The binder covered a surface of a bacterial YdhG-like domain-containing protein that was built mostly from loops and strands. A loop tryptophan lay at its centre, flanked by the target's N-terminal segment and by a patch of methionine, histidine and arginine side chains. The binder, a 92-residue minibinder, met this surface chiefly with its third and fourth helices and the loop leading into helix 3.

Target sequence: MKSREDYGDSAEQWFAALEEPLASLAAELRTLIQKAAPTASECIKWGVPVYEQSGPICSLRTAKNYIALQFHLSGTQLDDPDGLLEGSGKNMRHVKIHVSKEVKKRQFTGWIKQAAKANQQQD

Starting binder sequence: MSKSEKNVEKAKELLKKAEKSNPEEAKKLLEEIYEVVSEVPEEPDFPMTQIFMKSARKILEEILEVVPKLSPEQMSNLNEYFNMLKEIFRVV

A model of the two together, with the target as the first chain:
């Protein structure tokens, strides 16, 4: 029950397959996520990189001209005073990032930490 | 409740039943789940729902190839698949 394309232990091929300008942007977001949640695991689920600590914290998805940083179980609970989060799902929200200038490091770090904390409190 | 939310809730209910079923009953329920997740509409503002449903369909296709070959004792071989589907329906 292994050999599948949408799940995997390593996200290296997913990042390596990206073309510029998205490749550099994804690497920047990867670094931000790893700094914000240093004990989170990185894997492939649903065909995208997923970061987990007591469950999914966030994931990255590419589109033609942007990367979405997606928050799964606590997306509606994140502190978003500037209204950057989008989505109509029950819990899931995302932010679209087209260029490095749009990477709001302090805001995004805060969301990642909030999502990780929310997952731990569900124990 | 949106059509997407209704389909996801129905898929959750069917999955709980399939998990408790013998292979023949599970096959029928899993086929119904496959139909239900295939009916989830595209949402122009949030295509991530379709990514989840695509992954769910792939998992279901794998289960449906295996389940006819299982004895009742071997139903636990599907536990990882069931856990993956439960996670998808929880995170979407």
């Amino acid at each position: 029950m292994k050999s599948r394309e949408d799940y995997g232990d390593s996200a290296e091929q997913w990042f390596a397959a990206l073309e510029e300008p998205l490749a550099s942007l994804a690497a920047e977001l990867r670094t931000l996520i790893q700094k914000a949640a240093p004990t989170a695991s990185e894997c492939i689920k649903w065909g995208v990189p997923v970061y987990e600590q007591s469950g999914p914290i966030c994931s990255l998805r590419t589109a033609k001209n942007y990367i979405a940083l997606q928050f799964h179980l606590s997306g509606t609970q994140l502190d978003d005073p500037d209204g950057l989060l989008e989505g109509s799902g029950k819990n899931m929200r995302h932010v679209k990032i087209h260029v490095s200038k749009e990477v709001k490091k302090r805001q995004f770090t805060g969301w990642i930490k909030q999502a990780a904390k929310a997952n731990q409190q569900q124990d | 409740m949106s059509k997407s939310e209704k389909n996801v809730e129905k898929a959750k209910e069917l999955l709980k039943k399939a998990e408790k079923s013998n292979p023949e009953e599970a096959k029928k329920l899993l086929e119904e789940i496959y139909e239900v997740v295939s009916e989830v509409p595209e949402e122009p503002d949030f295509p991530m729902t379709q990514i989840f449903m695509k992954s769910a369909r792939k998992i279901l296709e794998e289960i449906l190839e295996v389940v006819p070959k299982l004895s009742p004792e071997q139903m636990s071989n599907l536990n990882e698949y069931f856990n993956m589907l439960k996670e998808i329906f929880r995170v979407v």

All structures and effects on binding described here were computed predictions, and none was measured. Each candidate was made by substitution in the parent, meaning the best binder up to that point, and was compared with it.

F46M was judged likely to benefit binding relative to the starting design. In the loop before helix 3, the binder's F46 had rested against target M92 and H94, whereas methionine lay along target S88 and G89. A slimmer, more flexible side chain may have fitted that stretch of target loop better than a rigid ring could. This candidate became the parent.

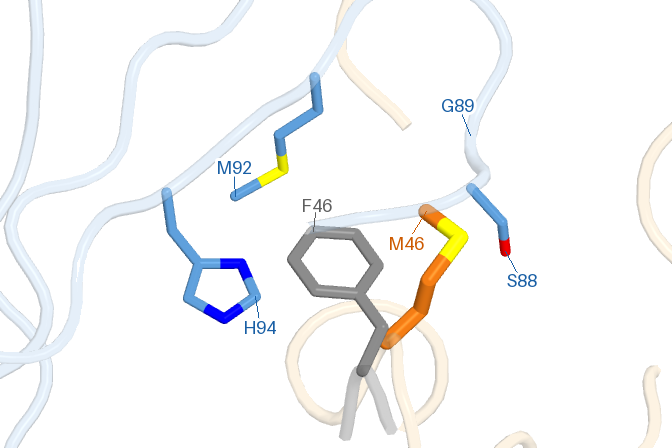
Binder substitution F46M, with the old side chain in gray, the new one in orange, and target S88, G89, M92 and H94 in blue. Only one of the repeated predictions is pictured each time, with dashes for its possible hydrogen bonds; the discussion ignores those that don't recur across predictions.

M48Y, when placed in the parent, left predicted binding about where it was. From helix 3, the binder's M48 had touched target W46, Q70 and M92. Tyrosine kept M92 and exchanged the other two for target R61 and H94. Nearby, binder F52 picked up target H72, while binder I51 lost target W46. The gains and losses plausibly balanced, suggesting room for another large, mostly nonpolar side chain. The parent kept M48.

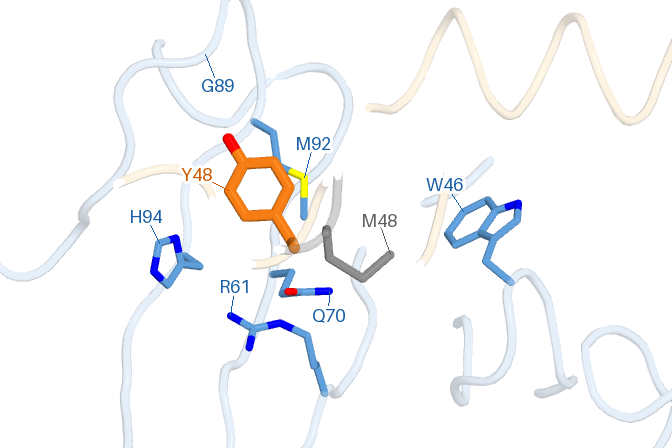
M48Y shown with target W46, R61, Q70, M92 and H94.

The computed effect of M48T/I88W on binding was strongly negative. Threonine at binder position 48 only grazed target M92 and no longer reached W46 or Q70. On helix 4, the new tryptophan lay against target W46, as isoleucine had. The binder gained contacts with target H72 and D6, but its M46, I51 and R90 parted from target S88, W46 and Q122, respectively. Threonine may have left a hollow, or tryptophan may have crowded the centre, and the pair did not separate these explanations. Neither was kept.

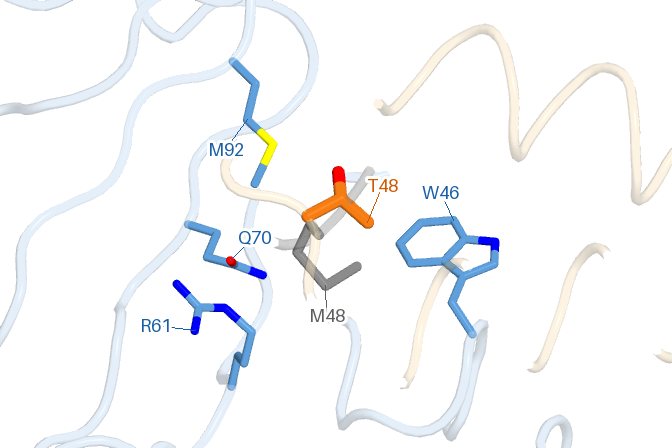
M48T shown with target W46, R61, Q70 and M92.

The thing to know about D45P/V91A is that it was predicted to weaken the interaction greatly. Proline removed the hydrogen bond from binder loop residue D45 to target S88. Near the end of helix 4, V91 had nestled against target W46 and L73, while alanine only brushed H72 and M92. Binder M46 also lost target S88, and binder R90 its hydrogen bond to target Q122. Either a stiffened loop or the loss of nonpolar bulk could have been responsible, and the parent stood.

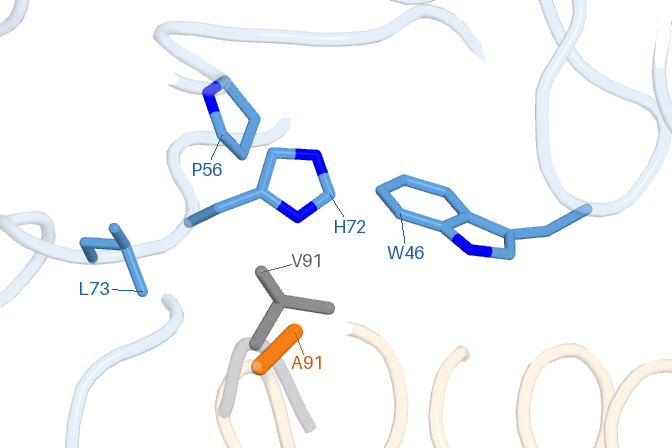
V91A shown with target W46, P56, H72 and L73.

In the presence of E43D/E62D, modelled binding appeared enhanced. Both substitutions shortened an acidic side chain by one carbon and preserved its charge. On binder helix 3, D62 retained the salt bridge to target R4. In the loop, E43 had had no lasting partner, and D43 made slight contact with target S88. Binder M46 meanwhile extended its contacts to target G87 and M92, hinting at a better seated loop, though neither substitution was tested alone. Both were carried forward.

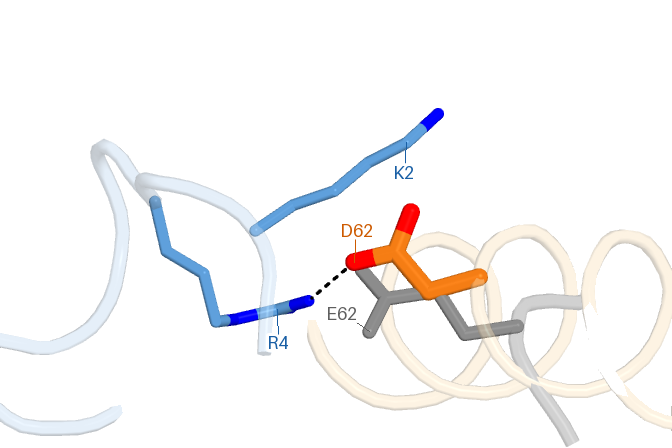
E62D shown with target K2 and R4.

Binding-wise, the S4T/M46T candidate was predicted to be improved. Binder position 4, in helix 1, had no stable contact with the target before or after. At position 46, methionine had spread across target G87, S88, G89 and M92, and threonine replaced that packing with a hydrogen bond to the backbone of S88. Glycine-rich loops often leave backbone groups accessible, so a short hydroxyl side chain may have suited this one. The contacts pointed to M46T, but a contribution from S4T could not be excluded. Both entered the parent.

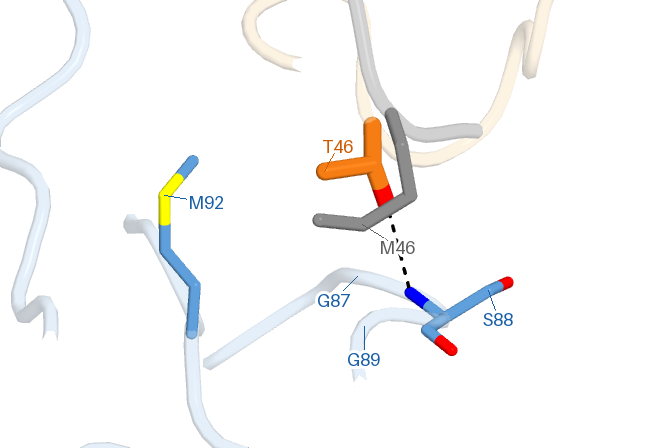
M46T shown with target G87, S88, G89 and M92.

I59V/M84E was expected to be highly detrimental to binding relative to that parent. Binder I59 on helix 3 and M84 on helix 4 had both leaned on target Y7, with M84 also touching target M1. Valine only skimmed target R4, and glutamate formed a salt bridge with it. Binder D62 lost its own bridge to R4, and binder I51 and S55 lost their packing with target R61 and W46, respectively. The new charge pair apparently could not make up for uncovering the tyrosine. The pair was dropped.

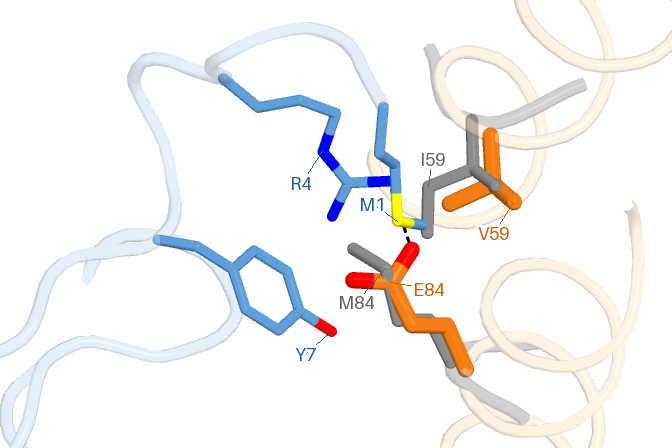
I59V and M84E shown with target M1, R4 and Y7.

D62A/E65L, introduced into the parent, made no clear difference to computed binding. These helix 3 residues had formed salt bridges with target R4 and K2, respectively, and neither replacement held a contact. Exposed salt bridges often contribute little because water competes for both charges, and alanine and leucine favor helices, which may have offset any loss. The parent retained both acidic residues.

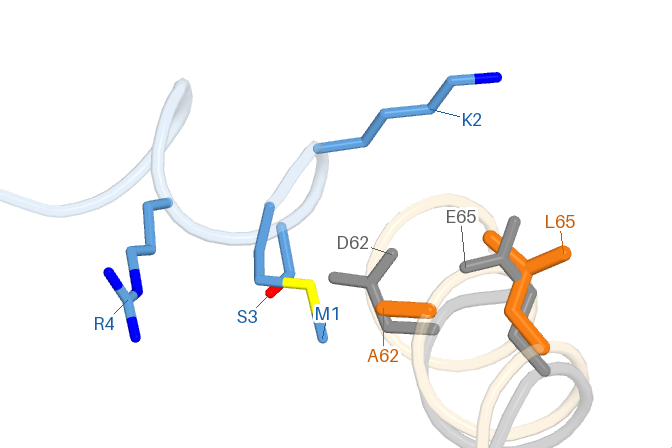
D62A and E65L shown with target M1, K2, S3 and R4.

The predicted effect of E5F/M84V on binding was negative by a wide margin. In binder helix 1, phenylalanine lay against target K90 as glutamate had. Valine at binder position 84 still touched target M1 and Y7, but binder I59 lost its contact with Y7. That modest change did not fully explain the size of the drop. A short, branched valine may have supported helix 4 and the packing around the tyrosine less well than methionine, although E5F could have shared the blame. Neither was adopted.

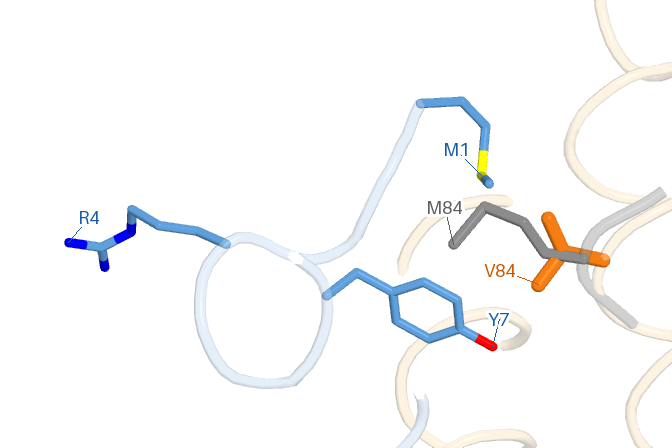
M84V shown with target M1, R4 and Y7.

The main point about S55L/R90Y is that it sharply weakened the modelled interaction. In the parent, S55 on helix 3 hydrogen-bonded to target D6 and sat against W46, while R90 on helix 4 lay along target L73 and hydrogen-bonded to Q122. The candidate could not be placed reliably on the target, so its contacts were unknown. Leucine has no hydroxyl and may have been too large beside the tryptophan, and tyrosine may have been a poor stand-in for a long, flexible arginine. The parent was unchanged.

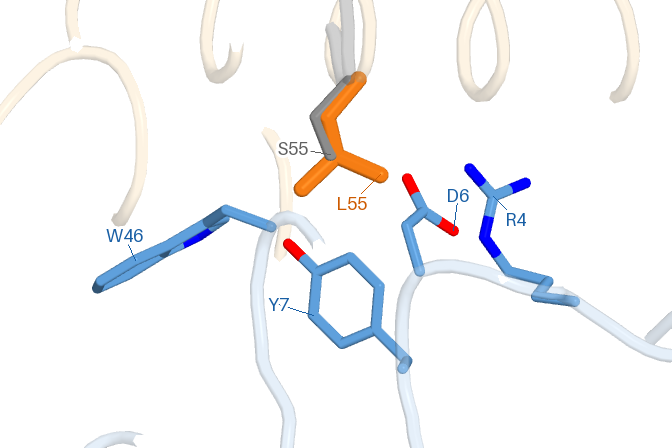
S55L laid onto the parent's pose, with target R4, D6, Y7 and W46.

With P47S/F52L present, predicted binding appeared diminished. At the start of binder helix 3, P47 had pressed against target R61, which serine scarcely reached. Leucine at binder position 52 kept target W46 but gave up M92, both of which the phenyl ring had spanned. Binder M48 gained target H72, and binder T46 lost its hydrogen bond to target S88. Proline may have helped position the adjacent loop, though the smaller side chain at 52 was an equally plausible cause. The candidate was set aside.

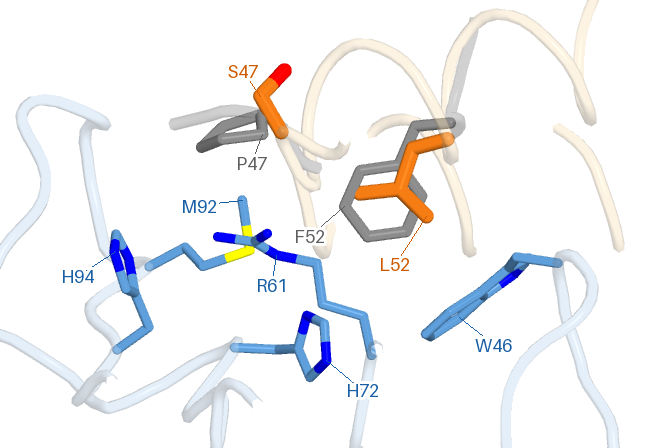
P47S and F52L shown with target W46, R61, H72, M92 and H94.

In terms of computed binding, the M48K candidate was severely impaired. The parent's methionine had fitted among target W46, Q70 and M92, and with lysine no dependable arrangement of the complex emerged. Lysine is similar to methionine in length, and tyrosine had been tolerated here, so charge was a likelier problem than size. It would have had to shed water in a largely nonpolar site close to the positive target R61. M48 stayed.

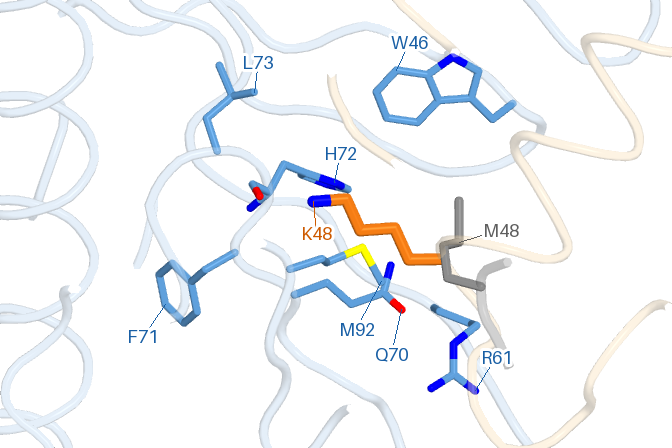
M48K laid onto the parent's pose, with target residues including W46, R61, Q70, H72 and M92.

D43I was judged likely to be very harmful to binding compared with the parent. The aspartate in the binder's loop had made only glancing contact with target S88, yet the isoleucine variant had no trustworthy placement on the target. Direct contacts did not explain this result. Aspartate often stabilizes turns, so a branched, nonpolar residue may have disturbed the loop that presented binder T46. D43 was retained.

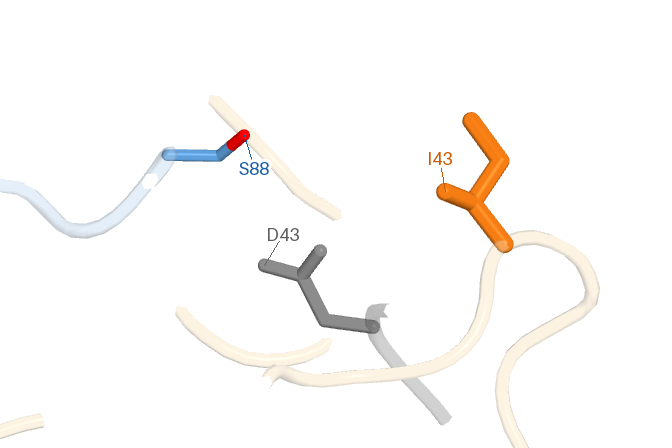
D43I laid onto the parent's pose, with target S88.

P47K/R90N, when placed in the parent, caused a large unfavorable shift in predicted binding. Lysine at binder position 47 hardly met target R61, where proline had packed, and it brought a like charge toward that arginine. Asparagine at binder position 90 kept only a trace of the contact with target L73 and lost the hydrogen bond to Q122. Binder F52 gained target H72, but binder T46 lost its bond to target S88, as it had in the other candidate lacking P47. Either site could have accounted for the decline, and neither substitution was kept.

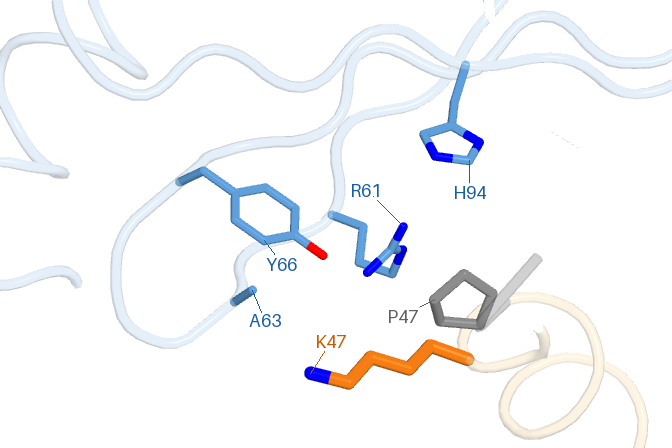
P47K shown with target R61, A63, Y66 and H94.

The modelled effect of D45G/I51E on binding was markedly negative. In this parent, loop residue D45 lightly touched target G87, S88 and H94, and glycine held none of them. On helix 3, I51 had sat against target W46 and R61, while glutamate made only marginal contact and formed no salt bridge with the arginine. Binder T46 lost its hydrogen bond and binder Y81 lost target M1, although binder F52 gained target H72. A charge beside the tryptophan, a looser loop, or both may have been at fault. The parent stood.

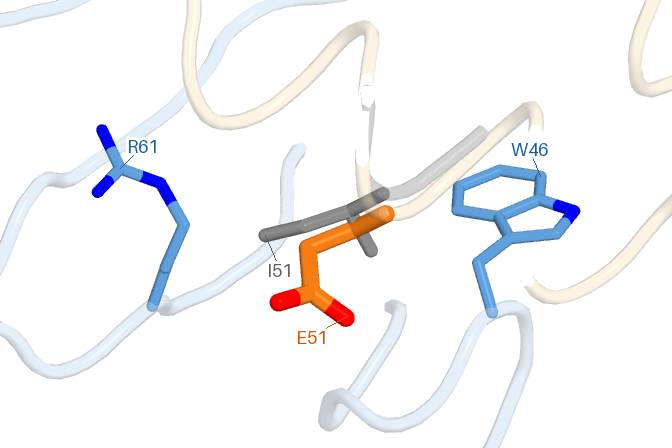
I51E shown with target W46 and R61.

What mattered about D43T/I59E was that it was predicted to weaken the interaction a great deal. Binder D43 had skirted target S88 and binder I59 had packed against target Y7, but the candidate's position was too uncertain to assign new contacts. Glutamate would be a poor substitute for a nonpolar partner of the tyrosine ring. However, D43I alone had been enough to cause a similar drop, so the branched threonine was also suspect. Neither was carried forward.

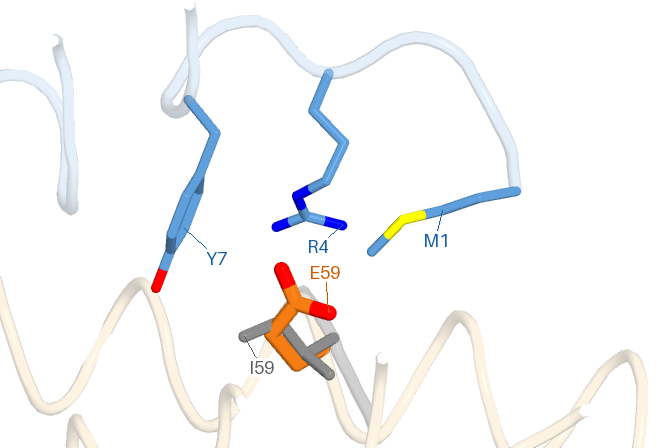
I59E laid onto the parent's pose, with target M1, R4 and Y7.

The best design overall was the S4T/M46T candidate, which differed from the start by S4T/E43D/F46T/E62D. Its predicted binding ranked far above that of the starting design, and its interface was modelled with confidence.

Final binder sequence: MSKTEKNVEKAKELLKKAEKSNPEEAKKLLEEIYEVVSEVPEDPDTPMTQIFMKSARKILEDILEVVPKLSPEQMSNLNEYFNMLKEIFRVV

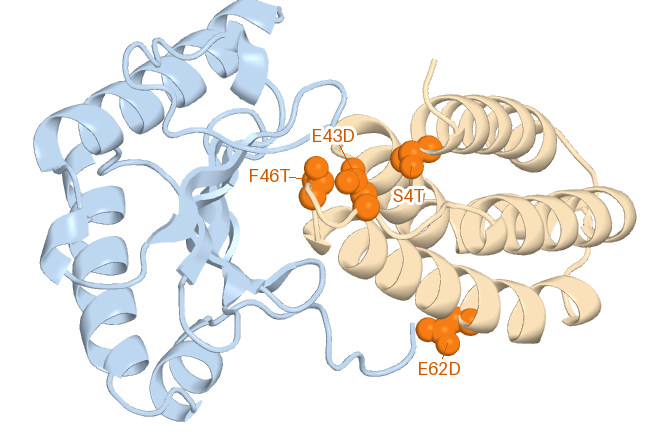
The whole final complex, with the target in pale blue, the binder in pale orange and the side chains that differ from the start as orange spheres.

For this target, the predictions favored a nonpolar collar around target W46, supplied by binder M48, I51, F52, I88 and V91, with M48 and F52 also reaching target M92. Binder position 48 accepted methionine or tyrosine, but not lysine. Beside the collar, the preferred designs kept a small polar S55 bonded to target D6, a long R90 reaching target L73 and Q122, and the nonpolar pair I59 and M84 over target Y7. Most of these preferences were inferred from paired substitutions, so they were firmer for each patch than for any single residue.

Along the target loop around S88, the predictions favored a binder loop with aspartate at 43 and a hydrogen-bonding threonine at 46, with D45 and P47 left in place. The salt bridges from binder positions 62 and 65 appeared dispensable. The changes to avoid were charges or shorter side chains in the two nonpolar patches, probably extra bulk at binder positions 55 and 88, and a branched residue such as isoleucine at binder position 43, despite how little that position touched the target.